# Reshaping a minibinder against a putative pre-16S rRNA nuclease

The surface covered by this binder had two parts: a loop with exposed nonpolar side chains that runs into a short strand, and a neighbouring patch of helix and loop where leucines lie among charged residues. It belongs to a putative pre-16S rRNA nuclease from a Candidatus Saccharibacteria bacterium.

Target sequence: MASTTMQTQINNIFGLDVGNKRVGIAMANTLARLSSPHITLVRDEEFWSKLDNLISEEMVSVLVVGLPRNLDGEDTAQTLATREFVAELKEHFSGEIVMQDEALTSIKAEQELSSRKTQFSKADIDSLAATYILDDYLNEMARG

Starting binder, 66 residues: MSGFERAKQRTIRELRVIVRYLKRKAFDLKIEVDNDPGNSGIRMDHEITKLQVAILHSILIKVLLL

The binder's first helix ran from the target's Leu34 past Pro37 toward Glu112, Arg116 and Asp124, while its second helix covered the target's Leu31 and Ala32. All structures and binding outcomes here were predicted, with no affinity measurements behind them. In each round, a script made substitutions in the current lead, the best design up to that point, and the variant was compared with it.

## Round 1: Asp28Tyr and Leu64Ile

The binder's Asp28, in the first helix, formed a salt bridge with the target's Arg116, while Leu64, in the second, touched the target's Leu31 and Ala32. With tyrosine and isoleucine in their places, computed binding went up sharply, and both were carried forward.

Tyr28 hydrogen-bonded to the target's Glu112 and lay against Glu112, Leu113 and Arg116; Ile64 kept only the Leu31 contact. The binder's Arg24 also reached the target's Leu128. A broad ring with a polar tip plausibly suited this mixed surface, though the paired change could not assign credit.

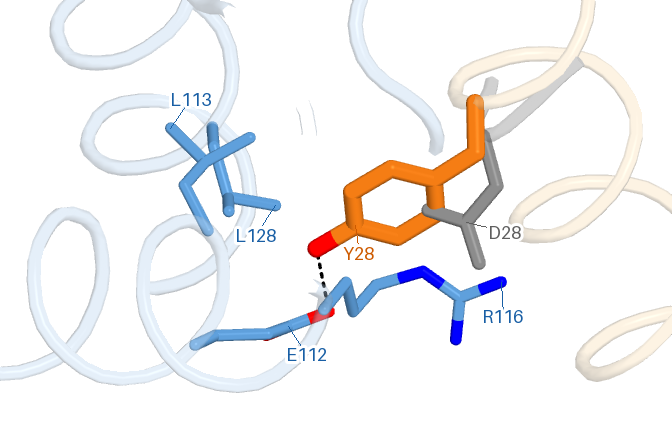
Asp28Tyr beside target Glu112, Leu113, Arg116 and Leu128, with the old side chain gray, the new one orange and target residues blue. Only one of the repeated predictions is pictured each time, with dashes for its possible hydrogen bonds; only those that persist from model to model count as bonds in the text.

## Round 2: Ile31His

Ile31, in the binder's first helix, rested against the target's Thr118 and Asp124. Histidine made the modelled interaction much weaker, so isoleucine stayed.

His31 hydrogen-bonded to Asp124 and touched the target's Phe120, but left Thr118. The binder's Phe27 lost the target's Leu113, and its Asn35 lost a hydrogen bond to the backbone of the target's Gln119. The new bond apparently did not repay the disturbance around it.

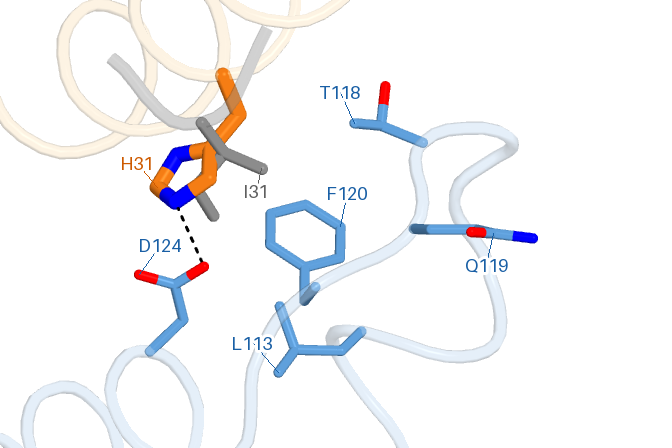
Ile31His with target Leu113, Thr118, Gln119, Phe120 and Asp124.

## Round 3: Phe27Gln and Ile64Ala

The binder's Phe27 spanned the target's Pro37, Leu113, Asp124 and Leu128, and Ile64 touched the target's Leu31. Computed binding fell steeply when they became glutamine and alanine, and neither was kept.

The variant could not be placed reliably on the target. Both substitutions removed nonpolar surface, one from each helix, so either or both could have been responsible.

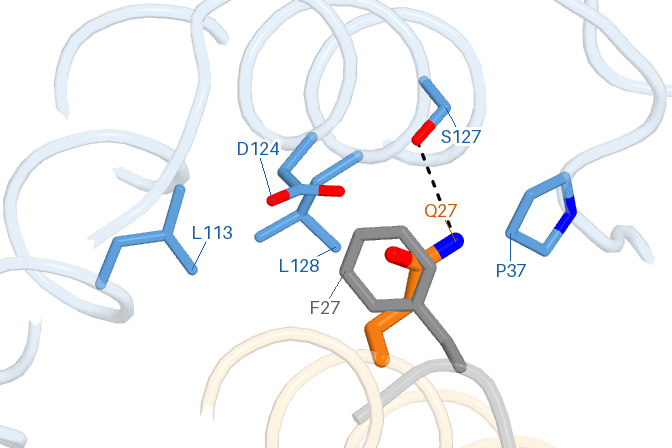
Phe27Gln with target Pro37, Leu113, Asp124, Ser127 and Leu128.

## Round 4: Phe27Val

Here the binder's Phe27, which joined the target's Pro37 to its helical patch, was changed alone. The modelled interaction became far weaker, and valine was rejected.

Val27 still reached Pro37 but none of the target's Leu113, Asp124 or Leu128. Being hydrophobic was evidently not enough: the site seemed to need the ring's reach as well.

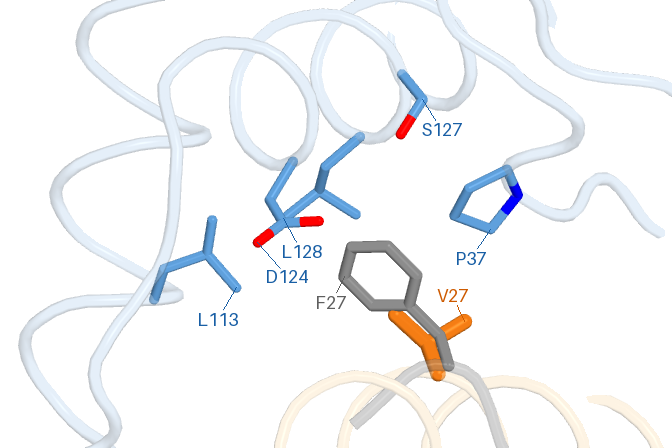
Phe27Val with target Pro37, Leu113, Asp124, Ser127 and Leu128.

## Round 5: Arg16Phe and Ile61Leu

Arg16, in the binder's first helix, hydrogen-bonded to the backbone of the target's Ala32 and Arg33 and touched Leu34, despite lying near Arg33's like charge. The binder's Ile61 covered the target's Leu31 and Ala32. Together, the substitutions brought a large drop in computed binding and were discarded.

No dependable arrangement of the complex emerged. Phenylalanine cannot donate the hydrogen bonds that arginine did, a possible cause that this round alone could not separate from the leucine.

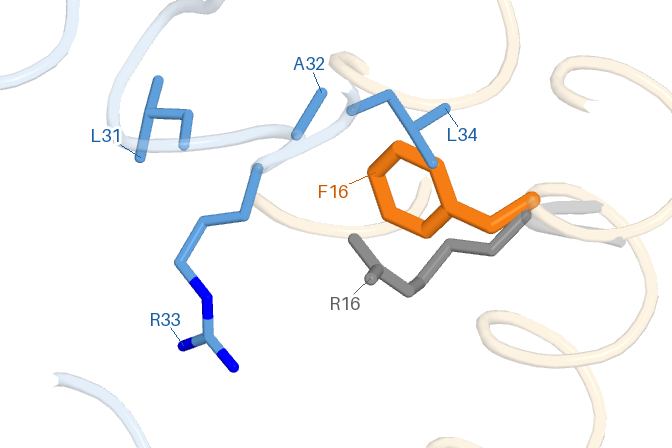
Arg16Phe, with the variant laid onto the earlier design's pose, beside target Leu31, Ala32, Arg33 and Leu34.

## Round 6: Arg20Lys

The binder's Arg20 lay against the target's Leu34 and formed a salt bridge with Asp135. Lysine left computed binding essentially unchanged, and the current lead kept arginine.

Lys20 only grazed those two residues, which suggested that neither of arginine's contacts contributed much.

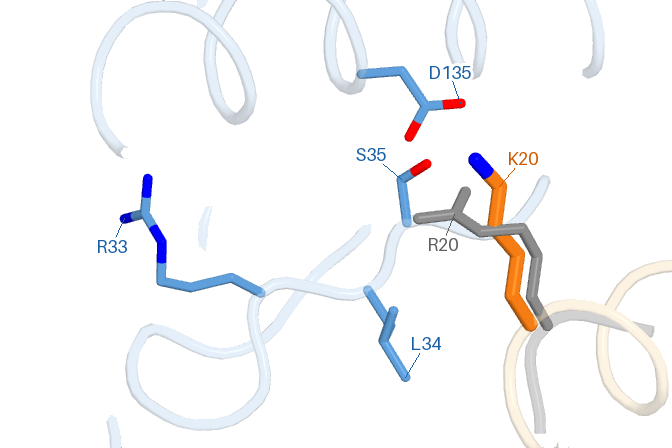
Arg20Lys with target Arg33, Leu34, Ser35 and Asp135.

## Round 7: Lys23Met

Lys23, in the binder's first helix, touched the target's Leu34 and Ser36. With methionine there, the modelled interaction got stronger, and the variant became the current lead.

Met23 touched the same pair, and the binder's His57 gained a hydrogen bond to the target's Asn29. Methionine has a similar reach to lysine but no charge, so it probably cost less to bury beside a leucine.

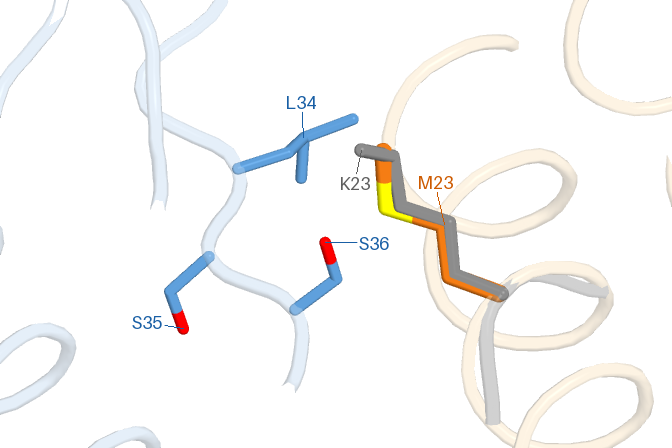
Lys23Met with target Leu34, Ser35 and Ser36.

## Round 8: Arg20Leu and Tyr28Phe

In the current lead, Arg20 touched the target's Leu34, while Tyr28 hydrogen-bonded to the target's Glu112 and covered Leu113 and Arg116. Computed binding went down heavily with leucine and phenylalanine, and both were dropped.

The binder shifted on the target. Leu20 met the target's Met27 and Ala28 as well as Leu34, Phe28 kept only Arg116, and the binder's Arg16 and Val19 left Leu34. Losing the tyrosine hydroxyl may have loosened the original placement, or the leucine may have favored another.

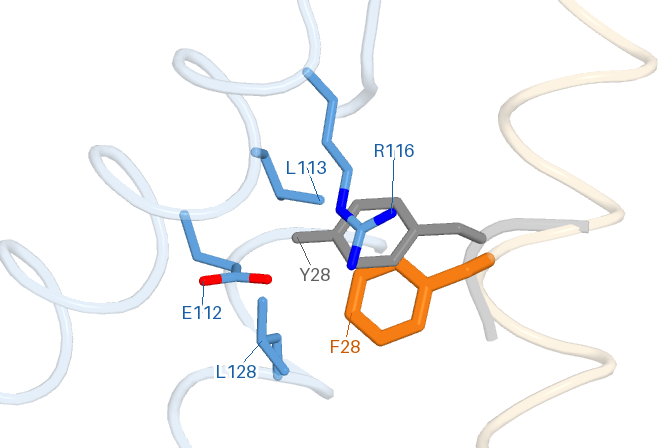
Tyr28Phe with target Glu112, Leu113, Arg116 and Leu128.

## Round 9: Tyr28Glu

The binder's Tyr28, spanning the target's Glu112, Leu113 and Arg116, next became glutamate. This weakened the modelled interaction, and tyrosine remained.

Glu28 formed a salt bridge with Arg116 but sat near the like charge of Glu112, and both it and the binder's Phe27 lacked contact with Leu113. The ion pair seemed a poor exchange for the ring's coverage and hydrogen bond.

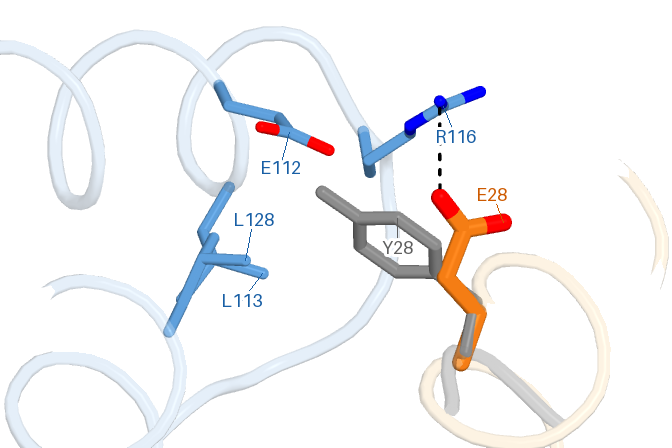
Tyr28Glu with target Glu112, Leu113, Arg116 and Leu128.

## Round 10: Ile61Leu

Ile61, in the binder's second helix, covered the target's Leu31 and Ala32. Leucine on its own made no appreciable difference to computed binding and was not adopted.

Leu61 kept both contacts. This tolerance pointed to Arg16Phe as the likelier cause of the loss in round 5, although the current lead had changed since then.

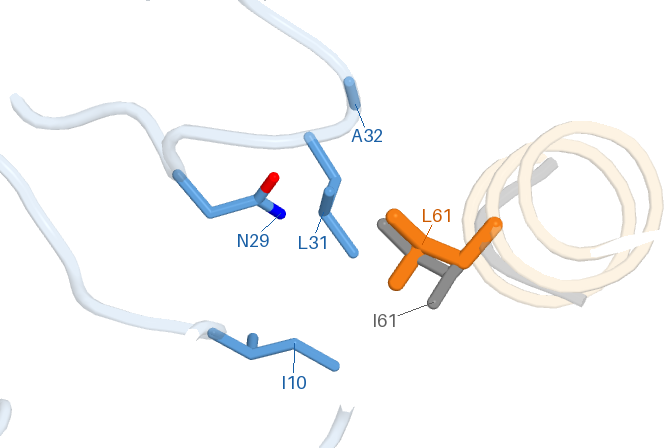
Ile61Leu with target Ile10, Asn29, Leu31 and Ala32.

## Round 11: Val19Phe and Ile31Leu

The binder's Val19 touched the target's Leu34, and its Ile31 touched the target's Thr118 and Asp124. A much weaker modelled interaction followed the double substitution, which was set aside.

Phe19 still met Leu34, Leu31 of the binder retained only Asp124, and the binder's His57 lost the target's Ala32. The larger ring may have crowded the loop, or leucine may have fitted less well than isoleucine; the effects were not separable.

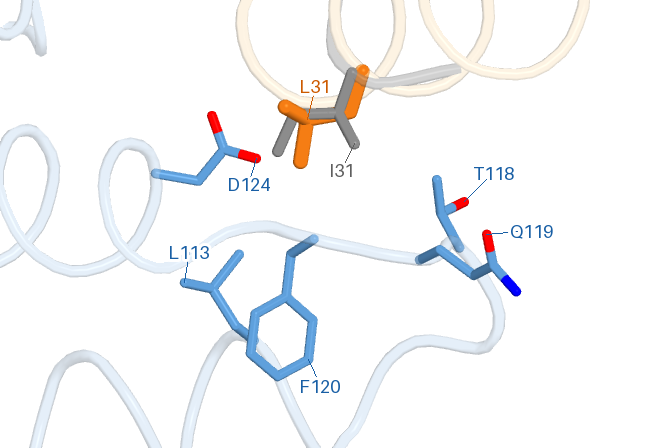
Ile31Leu with target Leu113, Thr118, Gln119, Phe120 and Asp124.

## Round 12: Leu65Ile

Leu65, near the end of the binder's second helix, touched the target's Leu31. Computed binding held steady with isoleucine, so the current lead stood.

Ile65 made the same contact, suggesting that side-chain branching mattered little at this edge.

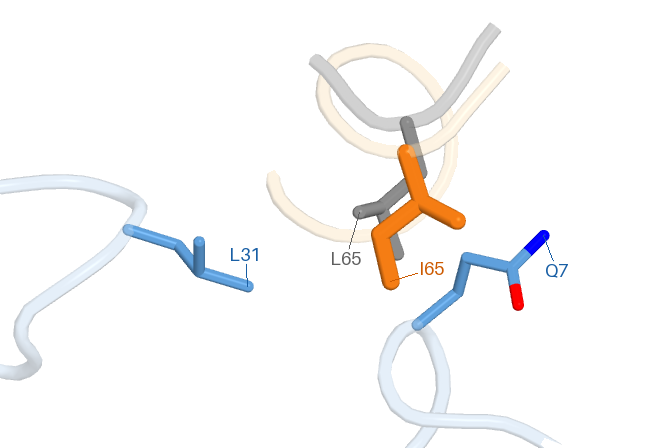
Leu65Ile with target Gln7 and Leu31.

## Round 13: His57Asp

His57, in the binder's second helix, hydrogen-bonded to the target's Asn29 and touched Ala32. The modelled interaction was about as strong with aspartate, which was not retained.

Asp57 preserved a hydrogen bond to Asn29 but lost Ala32. The binder's Ile61 traded Ala32 for the target's Ile10, and its Ile31 left the target's Thr118. These adjustments apparently balanced out or mattered little.

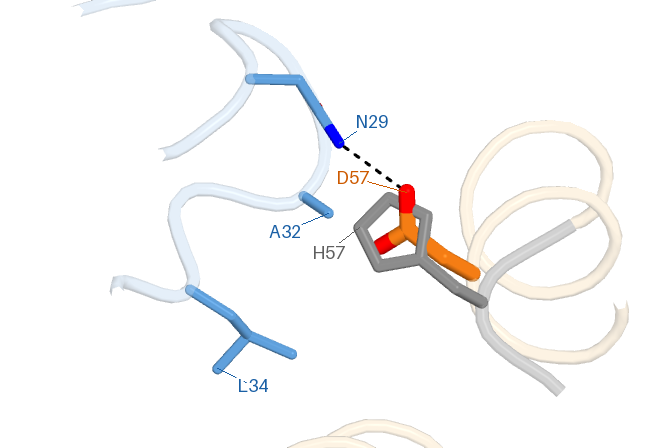
His57Asp with target Asn29, Ala32 and Leu34.

## Round 14: Phe27Lys

Lysine replaced the binder's Phe27, whose ring met the target's Pro37, Leu113, Asp124 and Leu128. Computed binding plunged, and phenylalanine stayed.

The binder had no trustworthy placement from which to read contacts. Although Asp124 offered an opposite charge, a flexible, charged chain probably could not replace a broad ring among proline and leucines.

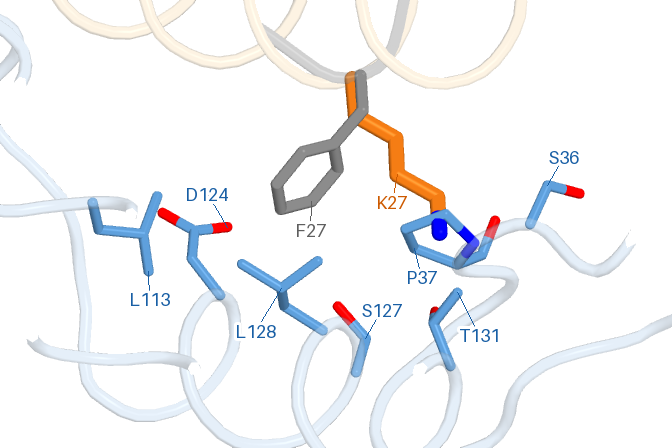
Phe27Lys, with the variant laid onto the earlier design's pose, among target residues including Pro37, Leu113, Asp124 and Leu128.

## Round 15: Ser40Glu and His57Phe

In the binder's second helix, Ser40 had no consistent target contact, while His57 met the target's Asn29 and Ala32. The pair left the modelled interaction much as it was, and neither was carried forward.

Glu40 likewise found no steady partner. Phe57 touched both target residues without a hydrogen bond, implying that the bond was dispensable.

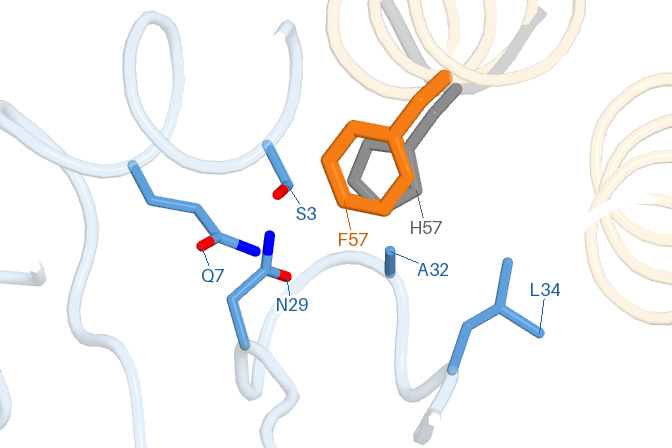
His57Phe with target Ser3, Gln7, Asn29, Ala32 and Leu34.

## Round 16: Tyr28Asp

This substitution returned the binder's Tyr28, which touched the target's Glu112, Leu113 and Arg116, to the starting aspartate. Computed binding went down, and tyrosine was kept.

Asp28 restored the Arg116 salt bridge but reached neither Glu112 nor Leu113. The binder's Arg24 lost the target's Leu128, and its Ile31 lost Thr118. Because Ile64 remained, this reversal supported a real share for tyrosine in the predicted gain of round 1.

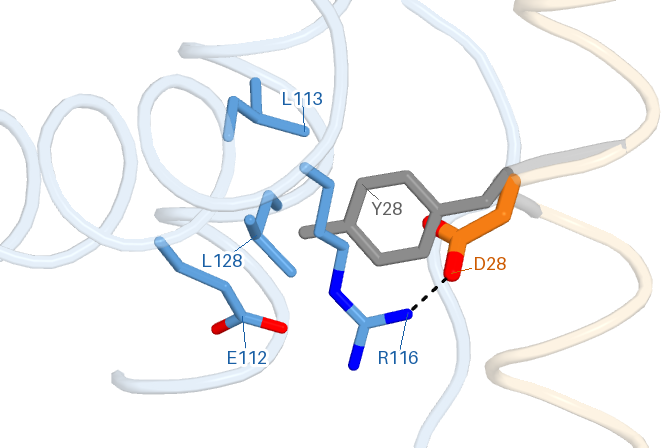
Tyr28Asp with target Glu112, Leu113, Arg116 and Leu128.

## Round 17: Arg24Leu and Leu60Phe

The binder's Arg24 formed a salt bridge with the target's Glu112 and touched Leu128, while its Leu60 rested on the target's Ala32. The modelled interaction got weaker, and both substitutions were rejected.

Leu24 made no lasting contact, whereas Phe60 reached the target's Leu34 as well as Ala32. The binder's Phe27 also lost the target's Leu113. The missing salt bridge was a plausible cause, but crowding by Phe60 could not be excluded.

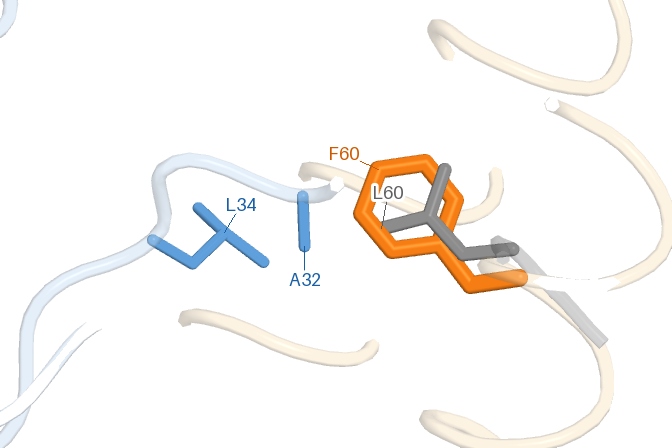
Leu60Phe with target Ala32 and Leu34.

## Round 18: Asp34Arg

Asp34, in the binder's first helix, had no steady target contact, though in the starting design it had sat near the target's Asp124. Computed binding went up with arginine, giving a new current lead.

Arg34 formed a salt bridge with Asp124. The binder's Tyr28 lay less closely against the target's Glu112 but kept its hydrogen bond. Reversing the charge probably turned an unfavorable neighbour into a partner.

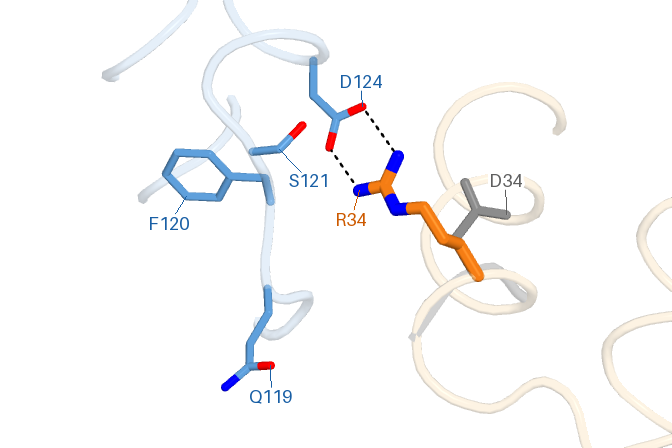
Asp34Arg with target Gln119, Phe120, Ser121 and Asp124.

## Round 19: Lys30Met

Lys30, in the binder's first helix, only brushed the target's His38. Methionine did not noticeably alter the modelled interaction, and lysine stayed.

Met30 made just a glancing contact with the target's Asp124. Unlike the same exchange at binder position 23, this one probably involved too little buried surface to matter.

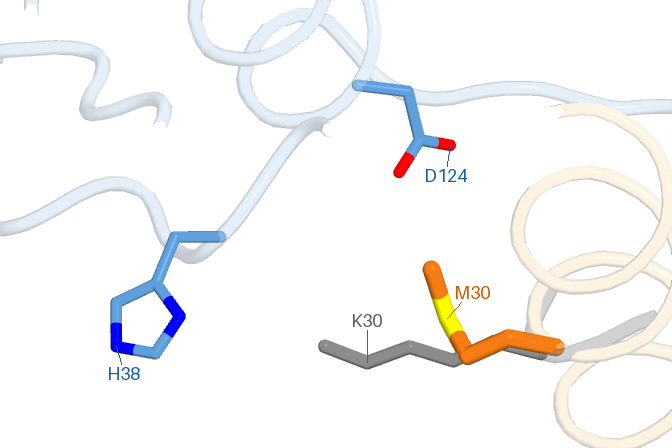
Lys30Met with target His38 and Asp124.

## The final design

The best design overall came from round 18 and carried Lys23Met, Asp28Tyr, Asp34Arg and Leu64Ile. Its computed binding was far stronger than the starting binder's, and its interface was predicted with confidence.

Final sequence: MSGFERAKQRTIRELRVIVRYLMRKAFYLKIEVRNDPGNSGIRMDHEITKLQVAILHSILIKVILL

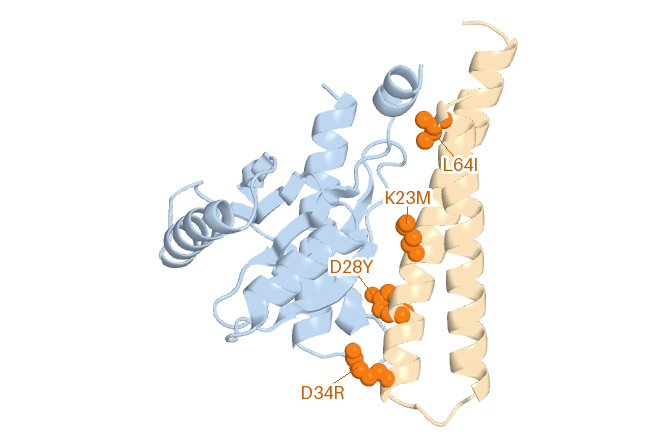
The final complex, with the target pale blue, the binder pale orange and side chains that differ from the start as orange spheres.

## What this target wants from a binder

The predictions favored a first helix built around two aromatic residues. Binder position 27 was best served by phenylalanine spanning the target's Pro37, Leu113 and Leu128; a small or charged replacement was very costly. Position 28 favored tyrosine, covering the target's Leu113 and Arg116 and bonding to Glu112, over either acid.

Around that core, the models preferred uncharged methionine at binder position 23 beside the target's Leu34, isoleucine over histidine at 31, and arginine at 34 facing the target's Asp124. Arginines at binder positions 16 and 24, engaging the target's loop backbone and Glu112 respectively, looked worth keeping, although each was changed only in a pair.

The second helix covered the target's Leu31 and Ala32 with aliphatic side chains and was more forgiving: leucine and isoleucine served equally at binder positions 61 and 65, and position 57 accepted varied chemistry. Overall, the predictions favored matching charges at the rim while avoiding charge against the nonpolar patches, or any new polar bond that came at the expense of existing packing.